The target is restriction alleviation protein Lar from Eubacteriales, possibly a single domain of it: MEIYEMIDLQDCPRCLGPSLLEEVDHGFYVTCMDCGCQSATFRYNNDEDKLEAAKKTAELWNTGKVIYTGYGD

The starting binder is an antibody Fv: VH: QVQLVQSGAEVKKPGASVKVSCKASGYTFNGYLLNWVRQAPGQGLEWMGWIKALNGKTNYAQKVQGRVTMTADTSTSTAYMDLRSLRSDDTAVYYCARRNLENPYSYKYVWGQGTTVTVSS VL: DIVMTQTPLSLSVTPGQPASISCKSSQSLLRNNGSSNLYWYLQKPGQPPQLLIYKVSNRASGVPDRFSGSGSGTDFTLKISRVEAEDVGIYYCMQLERYYRTFGQGTKVEIK

Computed backbone of the complex, before any changes:
Amino acid sequence: MEIYEMIDLQDCPRCLGPSLLEEVDHGFYVTCMDCGCQSATFRYNNDEDKLEAAKKTAELWNTGKVIYTGYGD
Amino acid sequence: QVQLVQSGAEVKKPGASVKVSCKASGYTFNGYLLNWVRQAPGQGLEWMGWIKALNGKTNYAQKVQGRVTMTADTSTSTAYMDLRSLRSDDTAVYYCARRNLENPYSYKYVWGQGTTVTVSS
Amino acid sequence: DIVMTQTPLSLSVTPGQPASISCKSSQSLLRNNGSSNLYWYLQKPGQPPQLLIYKVSNRASGVPDRFSGSGSGTDFTLKISRVEAEDVGIYYCMQLERYYRTFGQGTKVEIK
């Protein structure tokens, strides 16, 4: 079972668009596939902590904690 | 008012490259993901990929992977789509688009006006 | 990649009559949370596409209630209860899973 199948993501807190869990260099962040809004990155040191890092990242996103907010329309 | 203004029509021969620009105004360019979509004559829409303006990260549709490069110039608020090794079936109108946030529940997009690229021998 | 297949590819409809468009995905679009990222767009002649239905069955703001979406898993339907002249154009279903978007081939709707 892939990590992204074990994580439940709310829709984007900025635009209500679909969310994507992304992995980068021993870390995860969540981004919106529509507007590009993004969470902070949680990193992990070893494979044993990988799922926990993903869950913490999802928690940030699901509570609306984003770091890339531009002025809207 | 959010606007996306694209470069003008292009006529190319097979094997050439085309670079379409999309100049953004009325919003913070770095805060948004920009999509590229094309539509061949008499055919449906085809998503080509997206770019995150802030960091240049991209994802490309498999059909154009290896032939397309999307870039963004934050100093001019302009995104570019470069398609190489053109074939006659690349003839299409090319669009850039981003999500409209005026009313998130509308799920609307702001579209560029389109750029016609014609590839003919 | 997920392939989206629309039927029919063309419809010629008498004004006031219903229309129905089918969209079938090559893989289930059902997410663990019970939702599906399946969208319907209308491209009117000479215009960019506009969203009609998001997440299977929700009408976008300003979309008349004669448009409705339904379906689950791999099989989805857009219905127009009574076609009007302004409804002519090409209808697309679109899925958005992970990094990629895939459109159906489009269904051209014309007035007979």
């Amino acid at each position: 079972m892939e990590i992204y199948e074990m994580i439940d993501l709310q829709d984007c807190p900025r635009c209500l668009g679909p969310s994507l869990l992304e992995e980068v260099d021993h870390g995860f962040y969540v981004t919106c596939m529509d507007c590009g809004c993004q969470s902070a990155t949680f990193r992990y040191n070893n494979d044993e902590d990988k799922l926990e890092a993903a869950k913490k990242t999802a928690e940030l996103w699901n509570t609306g904690k984003v770091i890339y907010t531009g002025y809207g329309d | 008012q959010v606007q996306l203004v694209q470069s003008g029509a292009e006529v190319k021969k097979p094997g050439a490259s085309v670079k379409v620009s999309c100049k953004a105004s009325g919003y913070t360019f770095n805060g948004y993901l920009l999509n590229w979509v094309r539509q061949a004559p008499g055919q449906g829409l085809e998503w080509m990929g997206w770019i995150k303006a802030l960091n240049g990260k991209t994802n490309y549709a498999q059909k154009v992977q290896g032939r397309v490069t999307m870039t963004a110039d934050t100093s001019t608020s302009t995104a570019y789509m470069d398609l190489r090794s053109l074939r006659s079936d690349d003839t299409a109108v090319y669009y850039c688009a981003r999500r409209n946030l005026e009313n998130p529940y509308s799920y609307k997009y702001v579209w560029g006006q389109g750029t016609t690229v014609t590839v003919s021998s | 990649d997920i392939v989206m297949t629309q039927t029919p590819l063309s419809l010629s409809v008498t004004p006031g009559q219903p229309a129905s468009i089918s969209c079938k995905s090559s893989q289930s679009l059902l997410r663990n949370n019970g939702s599906s990222n399946l969208y319907w767009y209308l491209q009117k002649p000479g215009q960019p596409p506009q969203l009609l239905i998001y997440k299977v069955s929700n009408r976008a703001s300003g979309v008349p209630d004669r448009f409705s979406g339904s379906g689950s898993g791999t099989d989805f339907t857009l219905k127009i209860s009574r076609v009007e002249a302004e409804d002519v154009g090409i209808y697309y279903c679109m899925q958005l899973e992970r990094y990629y978007r895939t459109f159906g081939q489009g269904t051209k709707v014309e007035i007979k």

The site centers on two target loops, R14 to P18 and M33 to G36. CDR-H3 covers target R14, C15 and L16, while heavy-chain R99 and light-chain R101 both form salt bridges with target D34. CDR-H2 and CDR-L3 meet target M33 and the strand carrying L20 and E22. Numbering is sequential along each chain and follows no antibody scheme. All structures and changes in binding here come from computation, with nothing measured.

Step 1, heavy-chain L54I in CDR-H2, leaves computed binding about the same. Leucine rests against target Y68, whereas isoleucine lies against neighboring T69. One small nonpolar contact appears to replace another, and the working design keeps leucine.

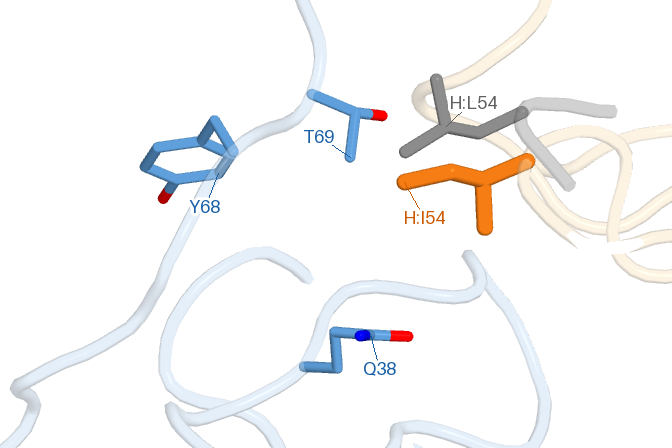
Heavy-chain L54I, with the old side chain in gray, the new one in orange and target Q38, Y68 and T69 in blue. These views use one predicted model apiece and draw its polar contacts as dashes; the text counts only contacts that most of the models share.

In step 2, heavy-chain K52Y ranks about level with the working design. This CDR-H2 lysine forms a salt bridge with target E22 and hydrogen bonds to target Y29 and T31. Tyrosine instead bonds to the backbone of target G36 and lies along G36 and Q38. The new contacts may roughly offset the old ones, and lysine stays.

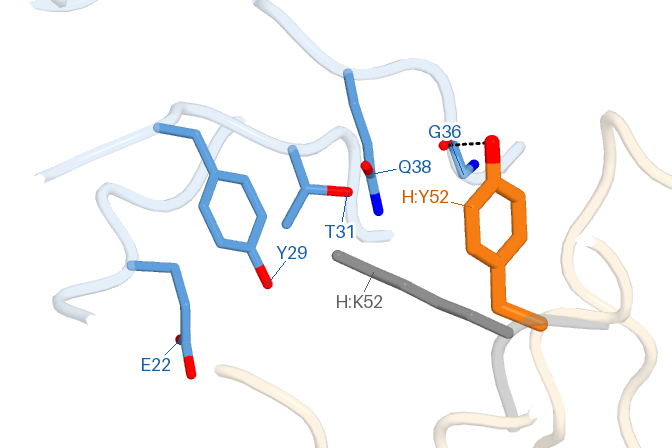
Heavy-chain K52Y with target E22, Y29, T31, G36 and Q38.

Light-chain N33S, step 3, makes little difference to predicted affinity. The CDR-L1 asparagine only grazes target D8 and L9, and serine grazes D8 alone. Light-chain N32 also loses its hydrogen bond to the target E5 backbone, so this edge of the interface seems tolerant. The substitution is not kept.

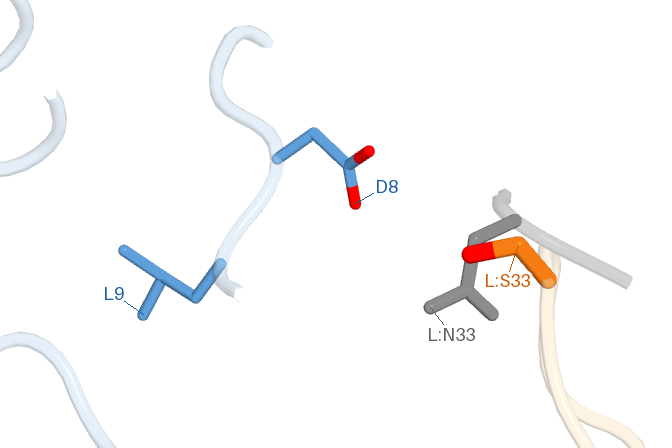
Light-chain N33S with target D8 and L9.

Step 4 is heavy-chain Y107R in CDR-H3, and predicted affinity increases. Both residues touch target L16 and hydrogen bond to its backbone, while heavy-chain K52 loses its links to target E22 and Y29. The contacts therefore do not explain the gain, though added positive charge may suit this acidic target. Arginine enters the working design.

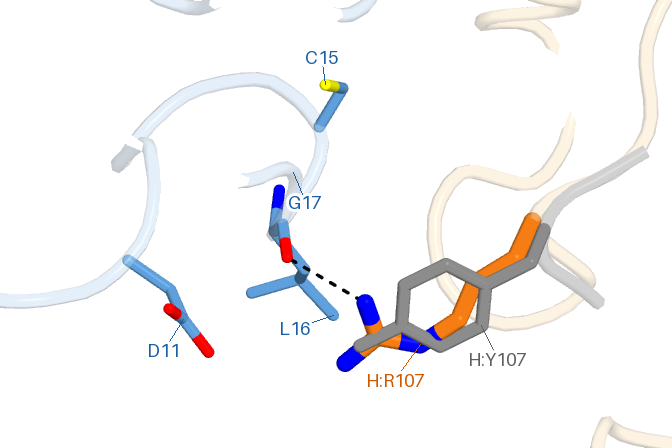
Heavy-chain Y107R with target D11, C15, L16 and G17.

Step 5, heavy-chain Y105I + light-chain R98F, is computed to be unfavorable. In CDR-H3, tyrosine sits against target L16, which the shorter isoleucine hardly reaches. In CDR-L3, arginine lies across target Y4 and L20, while phenylalanine only brushes L20 and M33. Looser packing at either position could be responsible, and both substitutions are dropped.

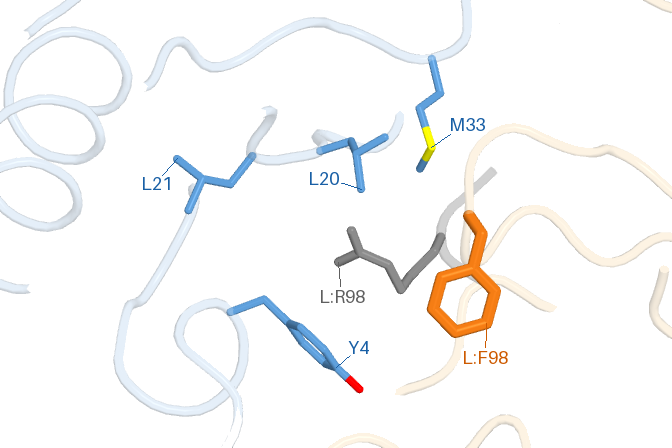
Light-chain R98F with target Y4, L20, L21 and M33.

With heavy-chain G31R + light-chain R98Y + light-chain R101V in step 6, the design is far less likely to bind, by the model. The complex cannot be placed reliably, so the new contacts are unknown. Beforehand, the backbone of heavy-chain G31 in CDR-H1 bonds to target R14, and light-chain R98 touches target Y4 and L20. Light-chain R101 in CDR-L3 pairs with target D34 and bonds to the M33 backbone. A valine side chain can do neither, making it a plausible but unisolated cause. Nothing is carried forward.

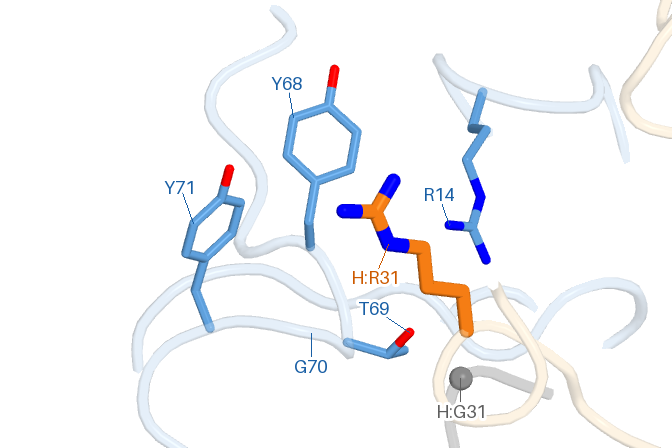
Heavy-chain G31R with target R14, Y68, T69, G70 and Y71.

Step 7 makes heavy-chain K57R + P104K, and computed binding goes up. The CDR-H2 arginine preserves the salt bridge with target E22. In CDR-H3, proline by now touches only target C15, whereas lysine spans C15 and L16. Longer reach, a freer loop backbone or arginine's broader charged group could each contribute. Both substitutions join the working design.

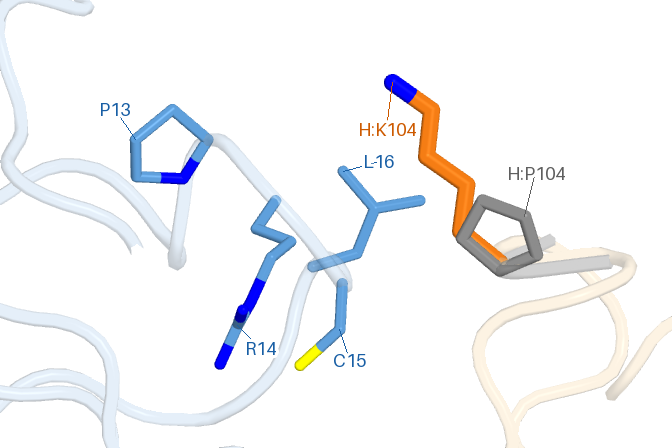
Heavy-chain P104K with target P13, R14, C15 and L16.

Heavy-chain L101T, step 8, ranks lower. Threonine retains this CDR-H3 position's contacts with target R14 and C15 and adds C35, while heavy-chain K104 gains contact with target R14 and a hydrogen bond to the P13 backbone. These gains do not account for the decline. A smaller, polar side chain may fill the space less well, and leucine remains.

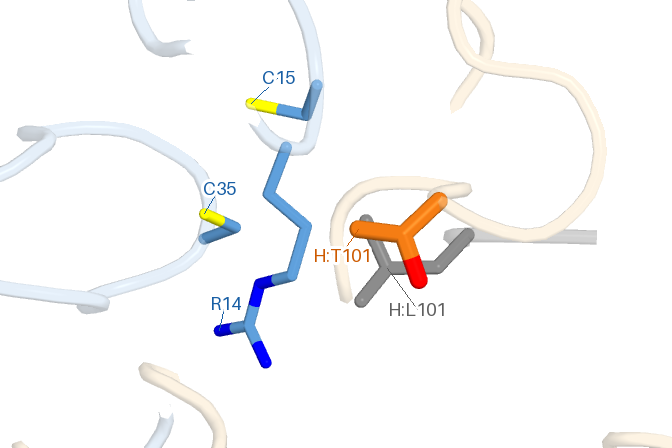
Heavy-chain L101T with target R14, C15 and C35.

In step 9, heavy-chain R107I, predicted affinity decreases. Arginine lies against target L16 and bonds to its backbone, but isoleucine makes no lasting contact. Since the original tyrosine also made both interactions, the position seems to favor a long side chain that can donate a hydrogen bond. Arginine is retained.

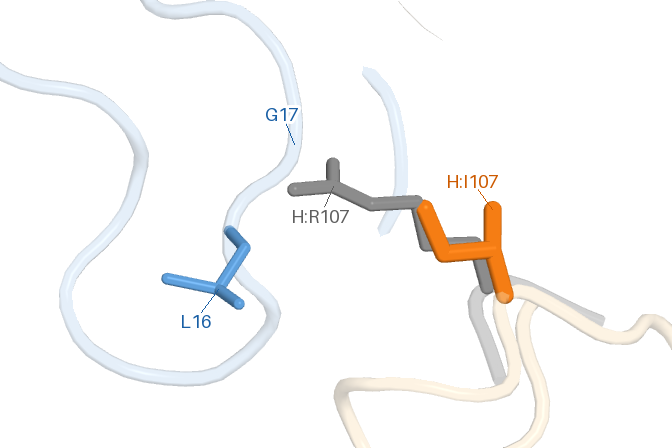
Heavy-chain R107I with target L16 and G17.

Step 10 combines heavy-chain G31N + R57K, and computed binding goes down. Asparagine keeps glycine's backbone hydrogen bond to target R14, but the restored lysine only skims target E22 where arginine formed a salt bridge. Arginine may be the steadier partner, although lysine made that bridge earlier and a cost from replacing glycine cannot be excluded. Neither substitution is kept.

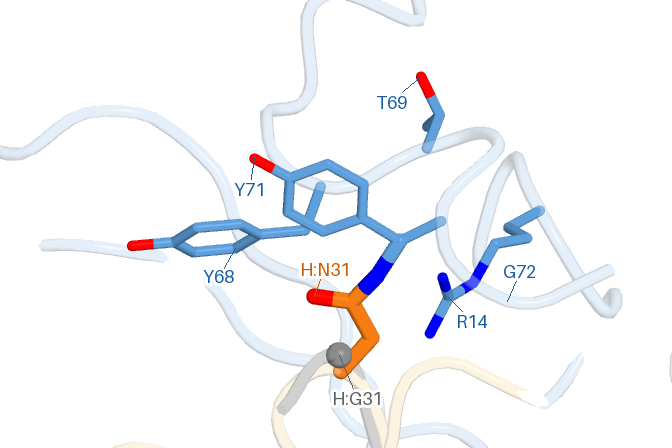
Heavy-chain G31N with target R14, Y68, T69, Y71 and G72.

Heavy-chain G31T + light-chain Y99I, step 11, is computed to be unfavorable. Threonine preserves the backbone bond to target R14 and adds contact with target G70. In CDR-L3, isoleucine still meets target L20 but trades E22 for M33. The cost could lie in losing tyrosine's reach toward target E22 or glycine's backbone freedom. The working design is unchanged.

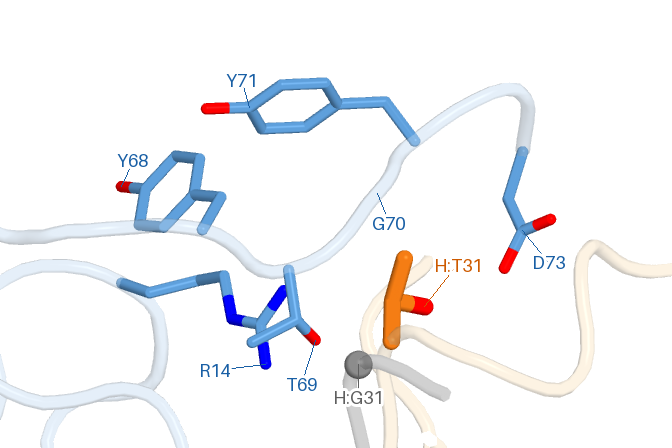
Heavy-chain G31T with target R14, Y68, T69, G70, Y71 and D73.

Step 12, heavy-chain K52N + heavy-chain N55D + light-chain S35K, ranks higher. Heavy-chain position 52 moves its hydrogen bond from target T31 to the G36 backbone, and position 55, previously unengaged, bonds to target Q38. Light-chain position 35 in CDR-L1 has no stable contact before or after.

Nearby, heavy-chain Y32 gains a backbone-to-backbone bond with target C35 and contact with G36, and heavy-chain L54 settles against target Q38. Heavy-chain G31 loses its bond to target R14, and heavy-chain R99 sits less closely on target D34. A better fit along target C35 to Q38 may explain the gain, though the G36 bond alone need not, since tyrosine made one in step 2 without net benefit. All three substitutions are carried forward.

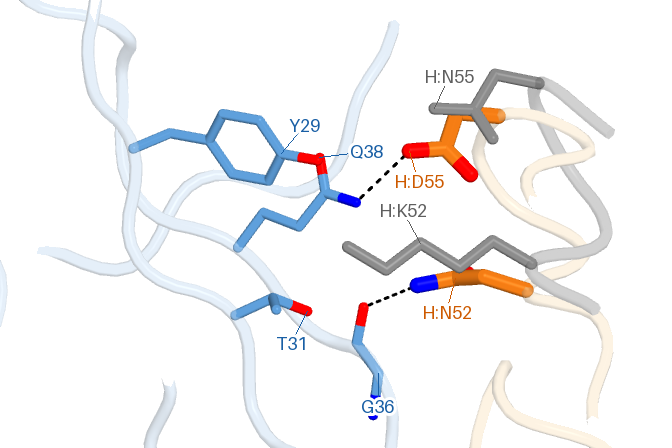
Heavy-chain K52N + N55D with target Y29, T31, G36 and Q38.

In step 13, heavy-chain L54W + heavy-chain K104W + light-chain R101Y, predicted affinity decreases sharply, and no dependable arrangement of the complex emerges. The replaced leucine contacts target Q38, the lysine runs along target R14 to L16, and the arginine holds target M33 and D34. Bulky rings may crowd the site, and tyrosine cannot replace the salt bridge, but these effects cannot be separated. The set is discarded.

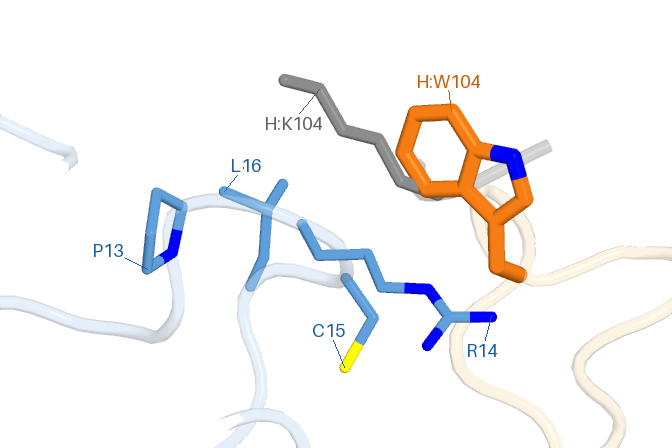
Heavy-chain K104W with target P13, R14, C15 and L16.

Step 14, heavy-chain D55N + light-chain R98Y + light-chain R101Y, ranks far lower. Heavy-chain N55 scarcely reaches target Q38, and light-chain position 98 shifts from target L20 to Y4. Light-chain Y101 leans on target M33 but loses both the backbone bond there and the D34 salt bridge. Heavy-chain L33 also loses its backbone bond to target C35, although heavy-chain R107 gains a salt bridge with target D11. Every design lacking light-chain R101 falls steeply in the predictions, which suggests it matters, but it is never changed alone. None of these substitutions is kept.

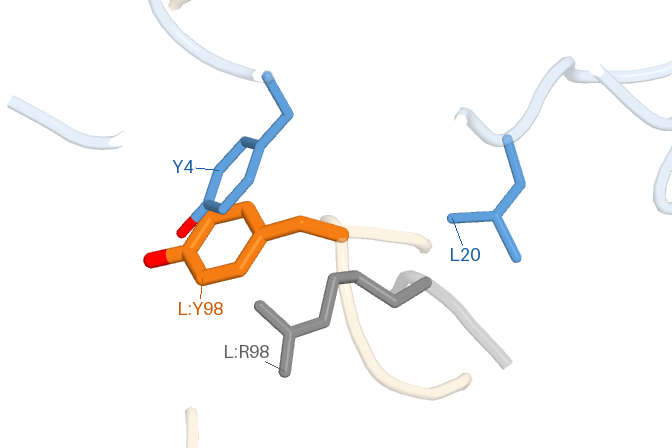
Light-chain R98Y with target Y4 and L20.

Step 15 repeats heavy-chain L101T on the updated working design, and computed binding goes down by a large margin. Threonine touches target R14 and C35 just as leucine does. Elsewhere, heavy-chain Y32 loses its hold on target C35 and G36, and heavy-chain Y109 its packing against target D34, while CDR-H1 gains contacts with target R14 and G70. Leucine may support the fit acquired in step 12, which would explain a greater cost than in step 8. It stays in place.

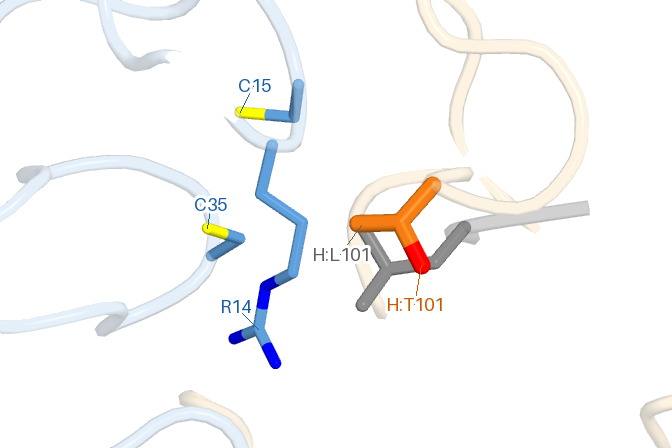
Heavy-chain L101T with target R14, C15 and C35.

The best design overall comes from step 12 and carries heavy-chain K52N + N55D + K57R + P104K + Y107R with light-chain S35K. It ranks far higher than the start, and its predicted interface is moderately confident.

Its sequence is: VH: QVQLVQSGAEVKKPGASVKVSCKASGYTFNGYLLNWVRQAPGQGLEWMGWINALDGRTNYAQKVQGRVTMTADTSTSTAYMDLRSLRSDDTAVYYCARRNLENKYSRKYVWGQGTTVTVSS VL: DIVMTQTPLSLSVTPGQPASISCKSSQSLLRNNGKSNLYWYLQKPGQPPQLLIYKVSNRASGVPDRFSGSGSGTDFTLKISRVEAEDVGIYYCMQLERYYRTFGQGTKVEIK

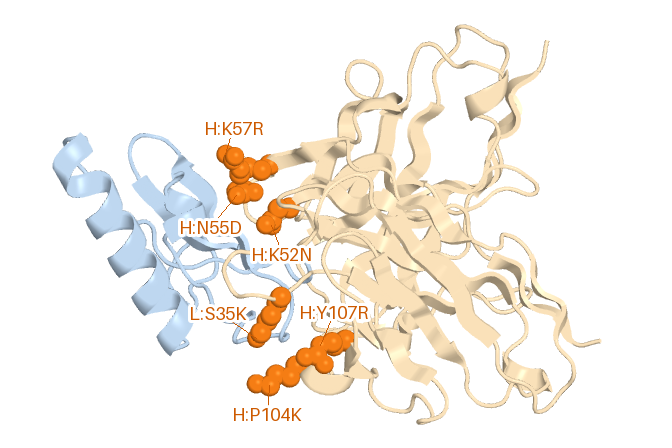
The whole final complex, with the target in pale blue, the binder in pale orange and side chains that differ from the start as orange spheres.

The predictions favor a binder that surrounds target D34 with positive charge and hydrogen-bond donors, here heavy-chain R99, heavy-chain Y109 and light-chain R101. Nonpolar heavy-chain L33, heavy-chain W50 and light-chain L96 cover target M33, and the CDR-H1 backbone pairs with target C35. Along target R14 to L16, single substitutions give the clearest preferences: leucine over threonine at heavy-chain 101, and arginine over tyrosine or isoleucine at heavy-chain 107.

Grouped substitutions give less direct support to lysine at heavy-chain 104, arginine at heavy-chain 57 facing target E22, and short polar side chains at heavy-chain 52 and 55 facing target G36 and Q38. With the same caution, the predictions favor keeping heavy-chain G31 and Y105 and light-chain R98 and Y99. They argue most strongly against shrinking heavy-chain L101 to threonine and against combinations that remove light-chain R101 while adding bulky side chains elsewhere.